Researcher: The target is an SRPBCC family protein from Aquabacterium.

Target sequence: MHITVETTIAAPIEAVWQAWTTPADIVQWNAASADWHTTRAEVDLRVGGAFSSRMEARDGSMGFDFAGTYTQVVPHALLVADFGGRSLRVAFLNSPAGVTVRETFEAETMHSEEEQRAGWQAILDNFARHVLRQQGA

Starting minibinder sequence: MSRVERALEYLEENPKILESGSRDEFERLFEEARERAGEPGARAEFARRARRLLERALDDHARRSGIEEPDASALMIAAYLASRLEEIAFDD

This is the structural model for those sequences.
């Protein structure tokens, strides 16, 4: 089963792509709620390259790595990755209104579809806020 | 509907969490949140305990499935779920 979340960001494709793929940006946006943050990110942006983010509660009580390997990289258009044996597809759809970032991921079985959608959407919304803040918003 | 009832209903949308046998622990956690509403630090303690219970549920699921560690995206969603439970328990 696959779940899709998306957002449309009024920013240039170059800014959106850079913020998605640059470790210094990733550590700023990759959290679903204020009590969490990503403390470290690594990106080897090529087919076969690895990415990882260390995600932690700000009080230090819990942490884990979110990691995967890119299987497709099309600059300014598409990232496809394997994370833990499941697929992730991130499409960047450029238009006069802005860039739509659309994530489609293979669902895990622990949480409901609605909770997974909500969590992934929350991070994506935080990403959008980060990009807009960089544009002088 | 009470805050405890709303929080349990929300958790029931995630049925595998409660399969770990953690229902009584979550009920206790929610009741204590209600009793301690307004006390300094109660909200932060709730968040830590909720995370621990959710992480244990994921660990139990992984162990029963023969998997060395819980799925990372499931841990990410558990982190989000803990924050949602905190909102249900403490926000007006």
């Amino acid at each position: 089963m696959h779940i899709t979340v998306e957002t449309t960001i009024a920013a240039p494709i170059e800014a959106v792509w850079q913020a998605w793929t640059t470790p210094a940006d990733i550590v700023q946006w990759n959290a679903a709620s204020a009590d969490w943050h990503t403390t470290r990110a690594e990106v080897d942006l090529r087919v076969g390259g690895a990415f990882s983010s260390r995600m932690e509660a700000r009080d230090g009580s819990m942490g884990f790595d979110f990691a995967g390997t890119y299987t497709q990289v099309v600059p300014h258009a598409l990232l496809v990755a394997d994370f833990g044996g499941r697929s992730l597809r991130v499409a960047f759809l450029n238009s006069p209104a802005g860039v739509t970032v659309r994530e489609t991921f293979e669902a895990e079985t622990m949480h409901s579809e609605e909770e997974q959608r909500a969590g992934w959407q929350a991070i994506l919304d935080n990403f959008a806020r980060h990009v807009l803040r960089q544009q002088g918003a | 509907m009470s805050r405890v009832e709303r929080a349990l209903e929300y958790l029931e949308e995630n049925p595998k969490i409660l399969e770990s046998g953690s229902r009584d622990e979550f009920e206790r956690l929610f009741e204590e949140a209600r009793e301690r509403a307004g006390e300094p630090g109660a909200r932060a303690e709730f968040a830590r305990r909720a995370r621990r219970l959710l992480e244990r549920a994921l660990d139990d699921h992984a162990r029963r499935s023969g998997i060395e560690e819980p799925d990372a995206s499931a841990l990410m969603i558990a982190a989000y779920l803990a924050s949602r439970l905190e909102e249900i328990a403490f926000d007006d």

All structures and outcomes here are model predictions, untested by experiment.

In the first trial, is the binder with K16L predicted to be weaker or stronger?

Modeller: Much weaker. The binder's loop residue Lys16 rests against target Met110. Leucine might seem a natural partner for methionine, yet the variant has no reliable placement on the target, so contacts cannot explain the loss.

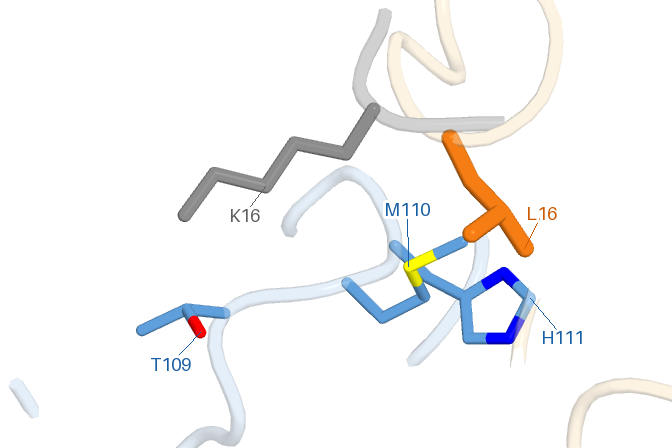
K16L overlaid on the parent's pose near Thr109, Met110 and His111, with the old side chain gray, the new one orange and target residues blue. Throughout, dashed lines are the polar contacts of just the one model drawn; the discussion ignores those that don't recur across predictions.

Researcher: Which word fits the predicted binding of R51K: stronger or weaker?

Modeller: Weaker, by far. In binder helix 3, Arg51 forms salt bridges with target Asp35 and Asp59, hydrogen bonds to Ser61, and lies against Ala57 and Met62. With lysine, the pose becomes uncertain. The charge is unchanged, so arginine's reach and broad hydrogen-bonding head probably matter.

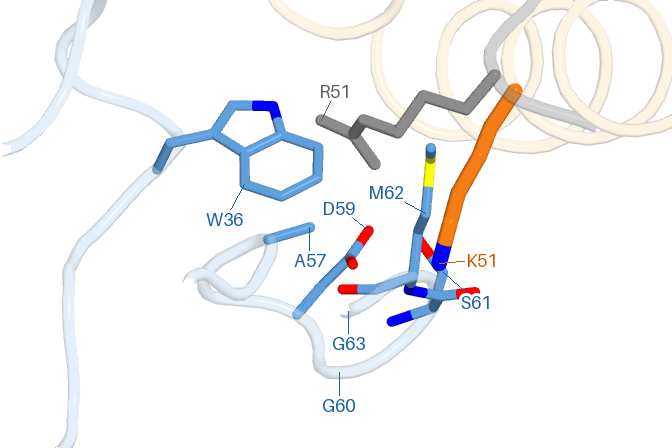
R51K overlaid on the parent's pose near Ala57, Asp59, Ser61 and Met62.

Researcher: Is L75V expected to weaken or strengthen the association?

Modeller: Weaken it greatly. Leu75, in binder helix 4, sits against target Phe64, and the variant finds no dependable pose. Valine may be too short to reach that ring, and it suits helices less well.

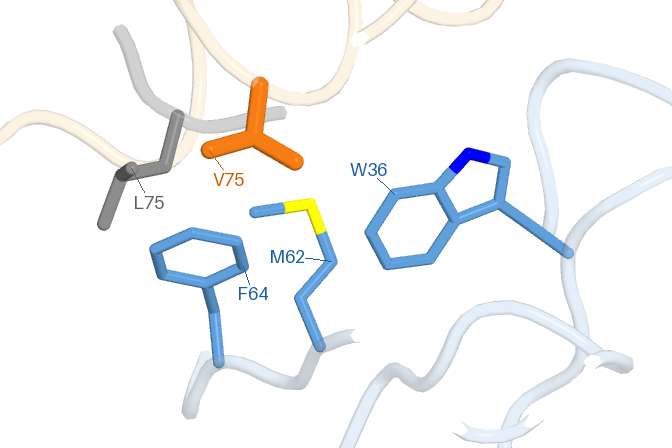
L75V near Trp36, Met62 and Phe64.

Researcher: Weaker or stronger in the predictions: the binder with L81P?

Modeller: Far weaker. Binder Leu81 leans on target Glu115, and with proline no clear binding arrangement emerges. Proline lacks a backbone amide hydrogen and probably distorts helix 4, which supplies much of the interface.

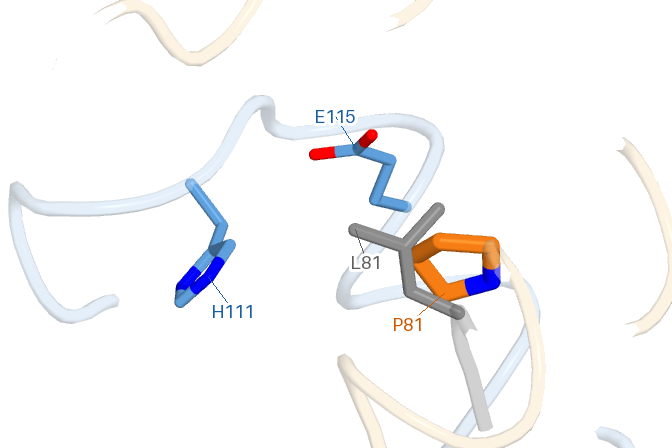
L81P near His111 and Glu115.

Researcher: And the computed binding of E13R/L75H, stronger or weaker?

Modeller: Much weaker. In binder helix 1, Glu13 lies near the similarly charged target Glu115, so arginine could ease repulsion, while histidine puts a polar ring where Leu75 meets target Phe64. The complex is too uncertain to trace contacts, and neither replacement is isolated.

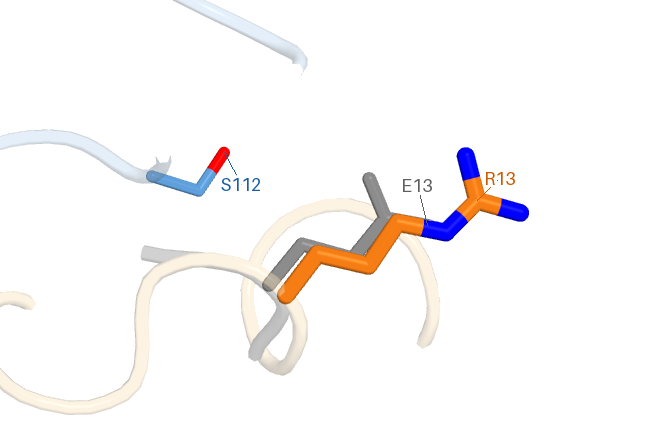
E13R overlaid on the parent's pose near Ser112.

Researcher: Does A72E/L75R weaken or strengthen the modelled association?

Modeller: It weakens it sharply, leaving no trustworthy pose. Binder Ala72 and Leu75 face target Phe66 and Phe64, respectively. Burying charges against those rings is probably costly, though either replacement could be responsible.

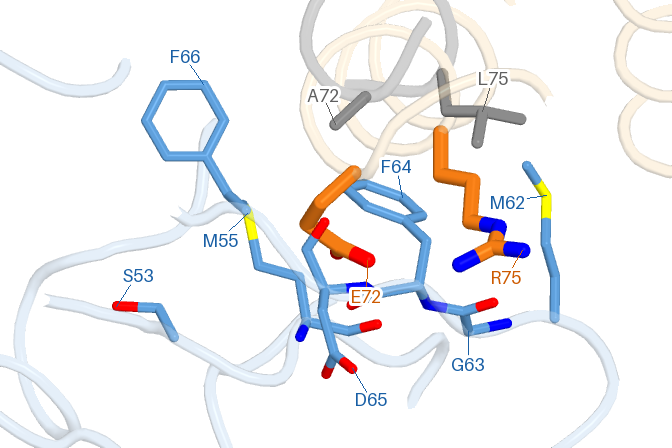
A72E/L75R overlaid on the parent's pose near Met62, Phe64 and Phe66.

Researcher: Is the binder with E55R predicted to be weaker or stronger?

Modeller: Stronger, and it becomes the parent. In binder helix 3, Arg55 touches target Met62 just as Glu55 does. Nearby, binder Leu75 gains contact with Met62, and Ala74 with Met110. Binder Asn14 trades its hydrogen bond to the target's Ser112 backbone for one to His111. Positive charge may suit this acidic target, but no new salt bridge accounts for the gain.

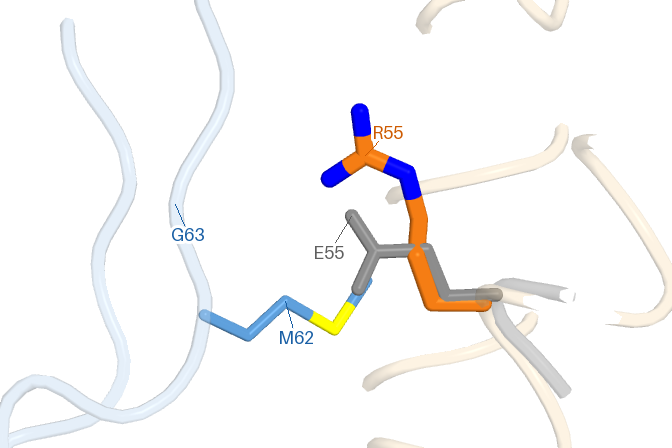
E55R near Met62 and Gly63.

Researcher: Stronger or weaker for the expected binding of A74E/E87R?

Modeller: Stronger, so both replacements join the parent. In binder helix 4, Glu74 retains alanine's packing against target Glu108 and Met110, but loses a backbone hydrogen bond to His111 and brings like charges together at Glu108. Position 87 has no consistent target contact either way.

Elsewhere, binder Lys16 gains hydrogen bonding to Thr109, Met76 reaches Phe66, and Asn14 switches back to the Ser112 backbone, while Ser73 loses its bond to Arg86. These shifts may help, but neither replacement can be credited alone.

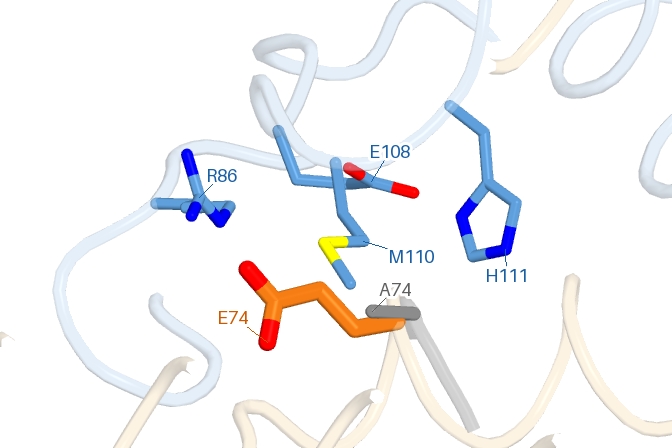
A74E near Arg86, Glu108, Met110 and His111.

Researcher: Is N14T/A78L predicted to weaken or strengthen the association?

Modeller: Weaken it greatly. At the end of binder helix 1, Thr14 still touches target His111 but hydrogen bonds to Glu115 instead of the Ser112 backbone. In helix 4, Ala78 only grazes His111, whereas Leu78 reaches Met62. Binder Tyr10 loses its hydrogen bond to Glu115, and Tyr80 its packing there. The added bulk or the rerouted bond may unsettle this region.

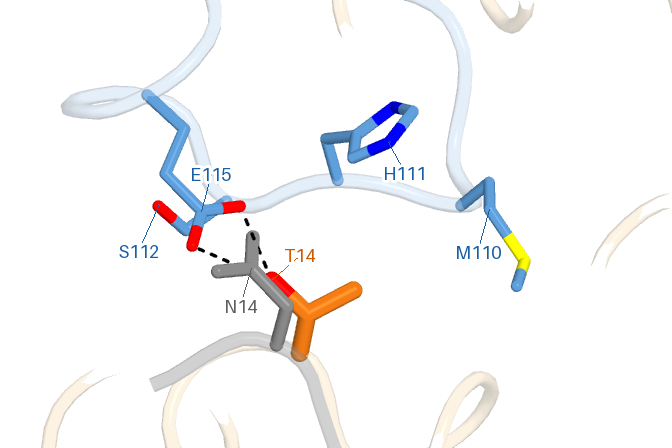
N14T near His111, Ser112 and Glu115.

Researcher: On the current parent, is K16L modelled as weaker or stronger?

Modeller: Weaker, though less drastically than before. Binder Leu16 keeps the contact with target Met110 but loses lysine's hydrogen bonds to Thr109. Binder Asn14 also leaves His111 and Ser112 for Glu115. Hydrophobic contact alone seems insufficient to hold this target loop.

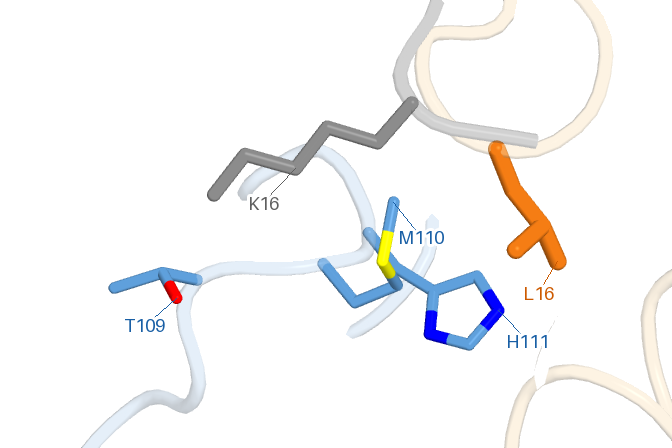
K16L near Thr109, Met110 and His111.

Researcher: Which describes the predicted binding of S83A, stronger or weaker?

Modeller: Neither; it is about equal, and the parent stays. In binder helix 4, Ser83 hydrogen bonds to target Ser33 and Asp35, while alanine merely brushes Ser33. Those bonds may be worth little more than bonds to water, or binder Arg51's new contact with Trp36 may compensate.

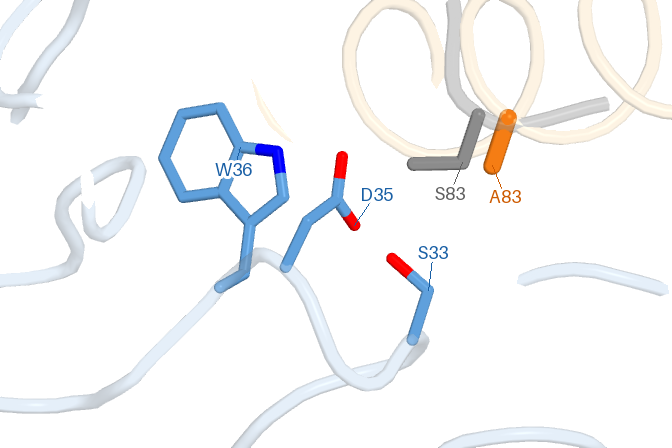
S83A near Ser33, Asp35 and Trp36.

Researcher: Does I77V/Y80L weaken or strengthen the computed association?

Modeller: It weakens it substantially. Both sites are in binder helix 4. Val77 preserves isoleucine's contacts with target His111, Glu115 and Gln116. Leu80 keeps Ala32 and Gly119 but loses tyrosine's coverage of Glu115, Ala118 and Ala122. New salt bridges, binder Arg48 to Asp59 and Arg84 to Glu115, do not make up the difference. Losing the broad ring is the likelier cause, though it is not isolated.

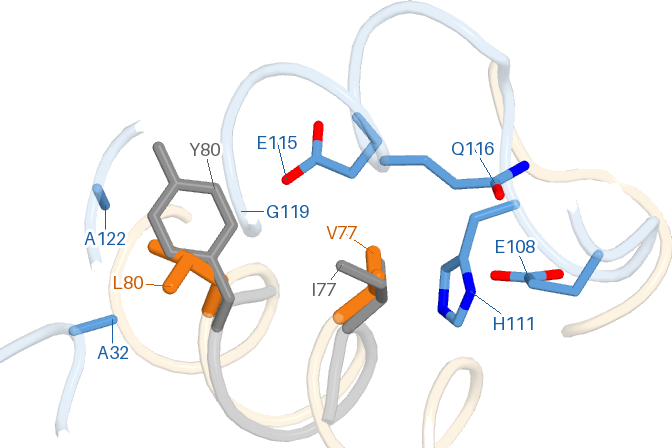
I77V/Y80L near Ala32, His111, Glu115, Gln116, Gly119 and Ala122.

Researcher: Should we expect a weaker or stronger binder with S83N?

Modeller: Neither; the prediction hardly moves, and the parent keeps serine. Binder Asn83 only skims target Ser33 and Asp35, without the hydrogen bonds. Binder Met76 loses contact with Phe66, and Tyr80 with Ala32. As with alanine, serine's bonds appear dispensable.

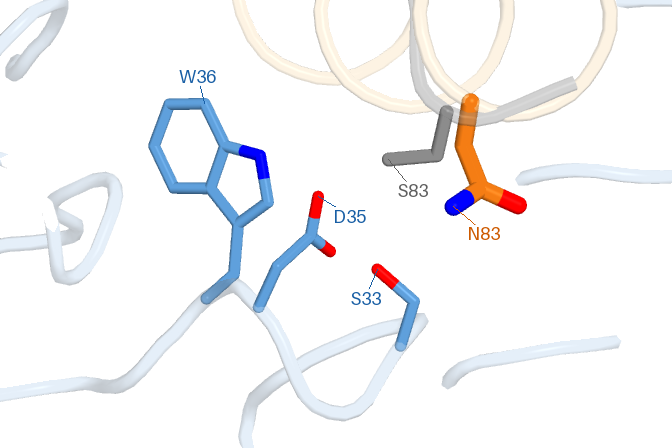
S83N near Ser33, Asp35 and Trp36.

Researcher: Is the predicted binding of L75F/R84E stronger or weaker?

Modeller: Far weaker, with no convincing pose. Binder Leu75 fits against target Met62 and Phe64, where phenylalanine may be too bulky. Arg84, further along helix 4, has only marginal contact with target Glu115, but glutamate there could be repelled. Either could contribute.

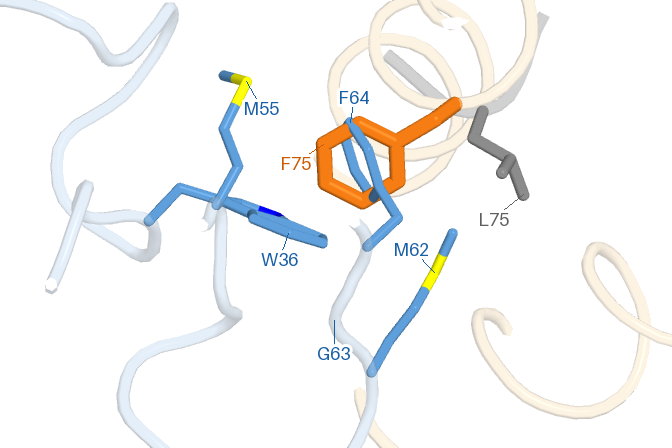
L75F overlaid on the parent's pose near Trp36, Met55, Met62 and Phe64.

Researcher: Is K16L/L81R expected to weaken or strengthen the association?

Modeller: Weaken it severely. Binder Leu16 again lacks the bonds to target Thr109. Arg81 keeps leucine's packing on target Glu115 and adds a salt bridge, while binder Asn14 loses its bond to Ser112 and Tyr80 slips off Ala122. The drop exceeds that of K16L alone on this parent, suggesting that arginine adds a cost despite its charge pairing.

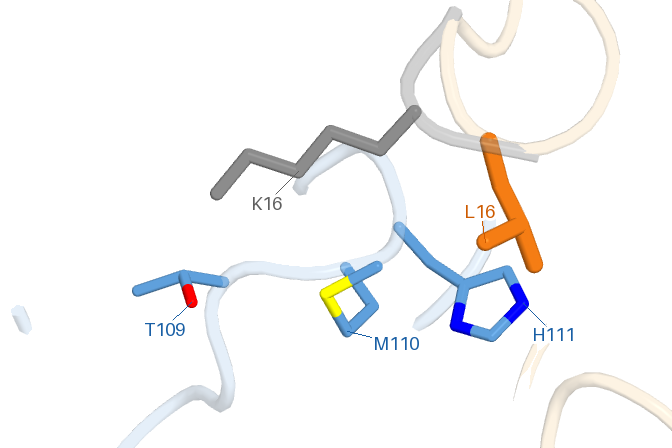
K16L near Thr109, Met110 and His111.

Researcher: Weaker or stronger, as modelled: the binder with P15F?

Modeller: Stronger, and the replacement is kept. Pro15, in the binder loop after helix 1, has no lasting target contact, whereas Phe15 lies against target His111. Binder Asn14 leaves His111, packs against Glu115 and rearranges its hydrogen bonding with Ser112 to include a backbone-to-backbone bond. Lys16 loses its bond to the Thr109 backbone. The added aromatic surface probably helps, and removing proline may let the loop settle better.

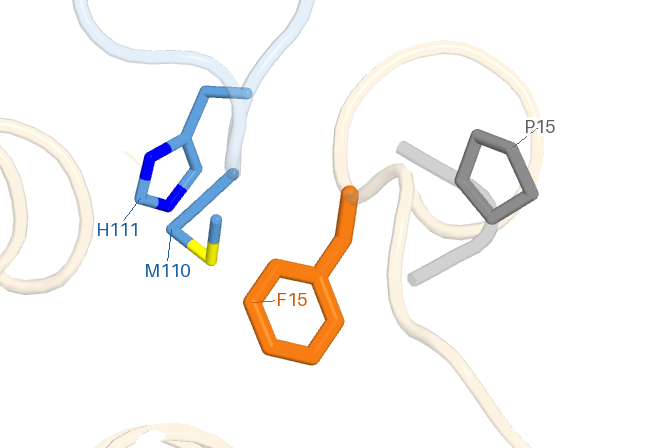
P15F near Met110 and His111, with the previous binder overlaid on the new pose.

Researcher: Which design is best overall?

Modeller: The one carrying P15F/E55R/A74E/E87R, predicted to bind far better than the start, with a confidently modelled interface.

Its sequence: MSRVERALEYLEENFKILESGSRDEFERLFEEARERAGEPGARAEFARRARRLLRRALDDHARRSGIEEPDASELMIAAYLASRLERIAFDD

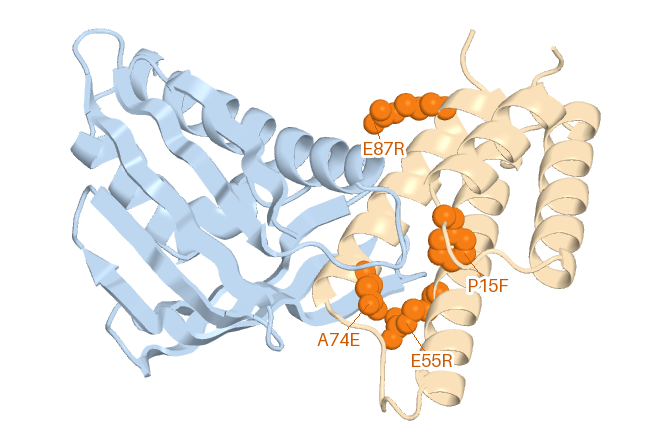
The final complex, with the target pale blue, the binder pale orange and side chains that differ from the start as orange spheres.

Researcher: What does this target want from a binder?

Modeller: The predictions favor a helix with closely fitted hydrophobic side chains. Binder Ala72, Leu75, Met76 and Ala79 cover the patch around target Trp36, Met55, Met62, Phe64, Phe66 and Trp120. Ile77 and the broad ring of Tyr80 lie along the target helix around Glu115.

Around that core, they favor binder Arg51 for target Asp35 and Asp59, and Asn14, an aromatic residue at 15 and Lys16 for the target loop from Thr109 to Ser112. Arginine at binder position 55 is preferred to glutamate, though it ends with no steady target contact. Binder Glu74, which finally forms a salt bridge with target Arg86, is supported only together with Arg87. Position 83 accepts serine, alanine or asparagine.

They disfavor leucine at binder position 16, lysine at 51, valine at 75 and proline at 81. Polar or bulkier residues at 75 and a smaller side chain at 80 also look risky, though that evidence comes from paired replacements. An added salt bridge is no guarantee of better predicted binding when the surrounding fit suffers.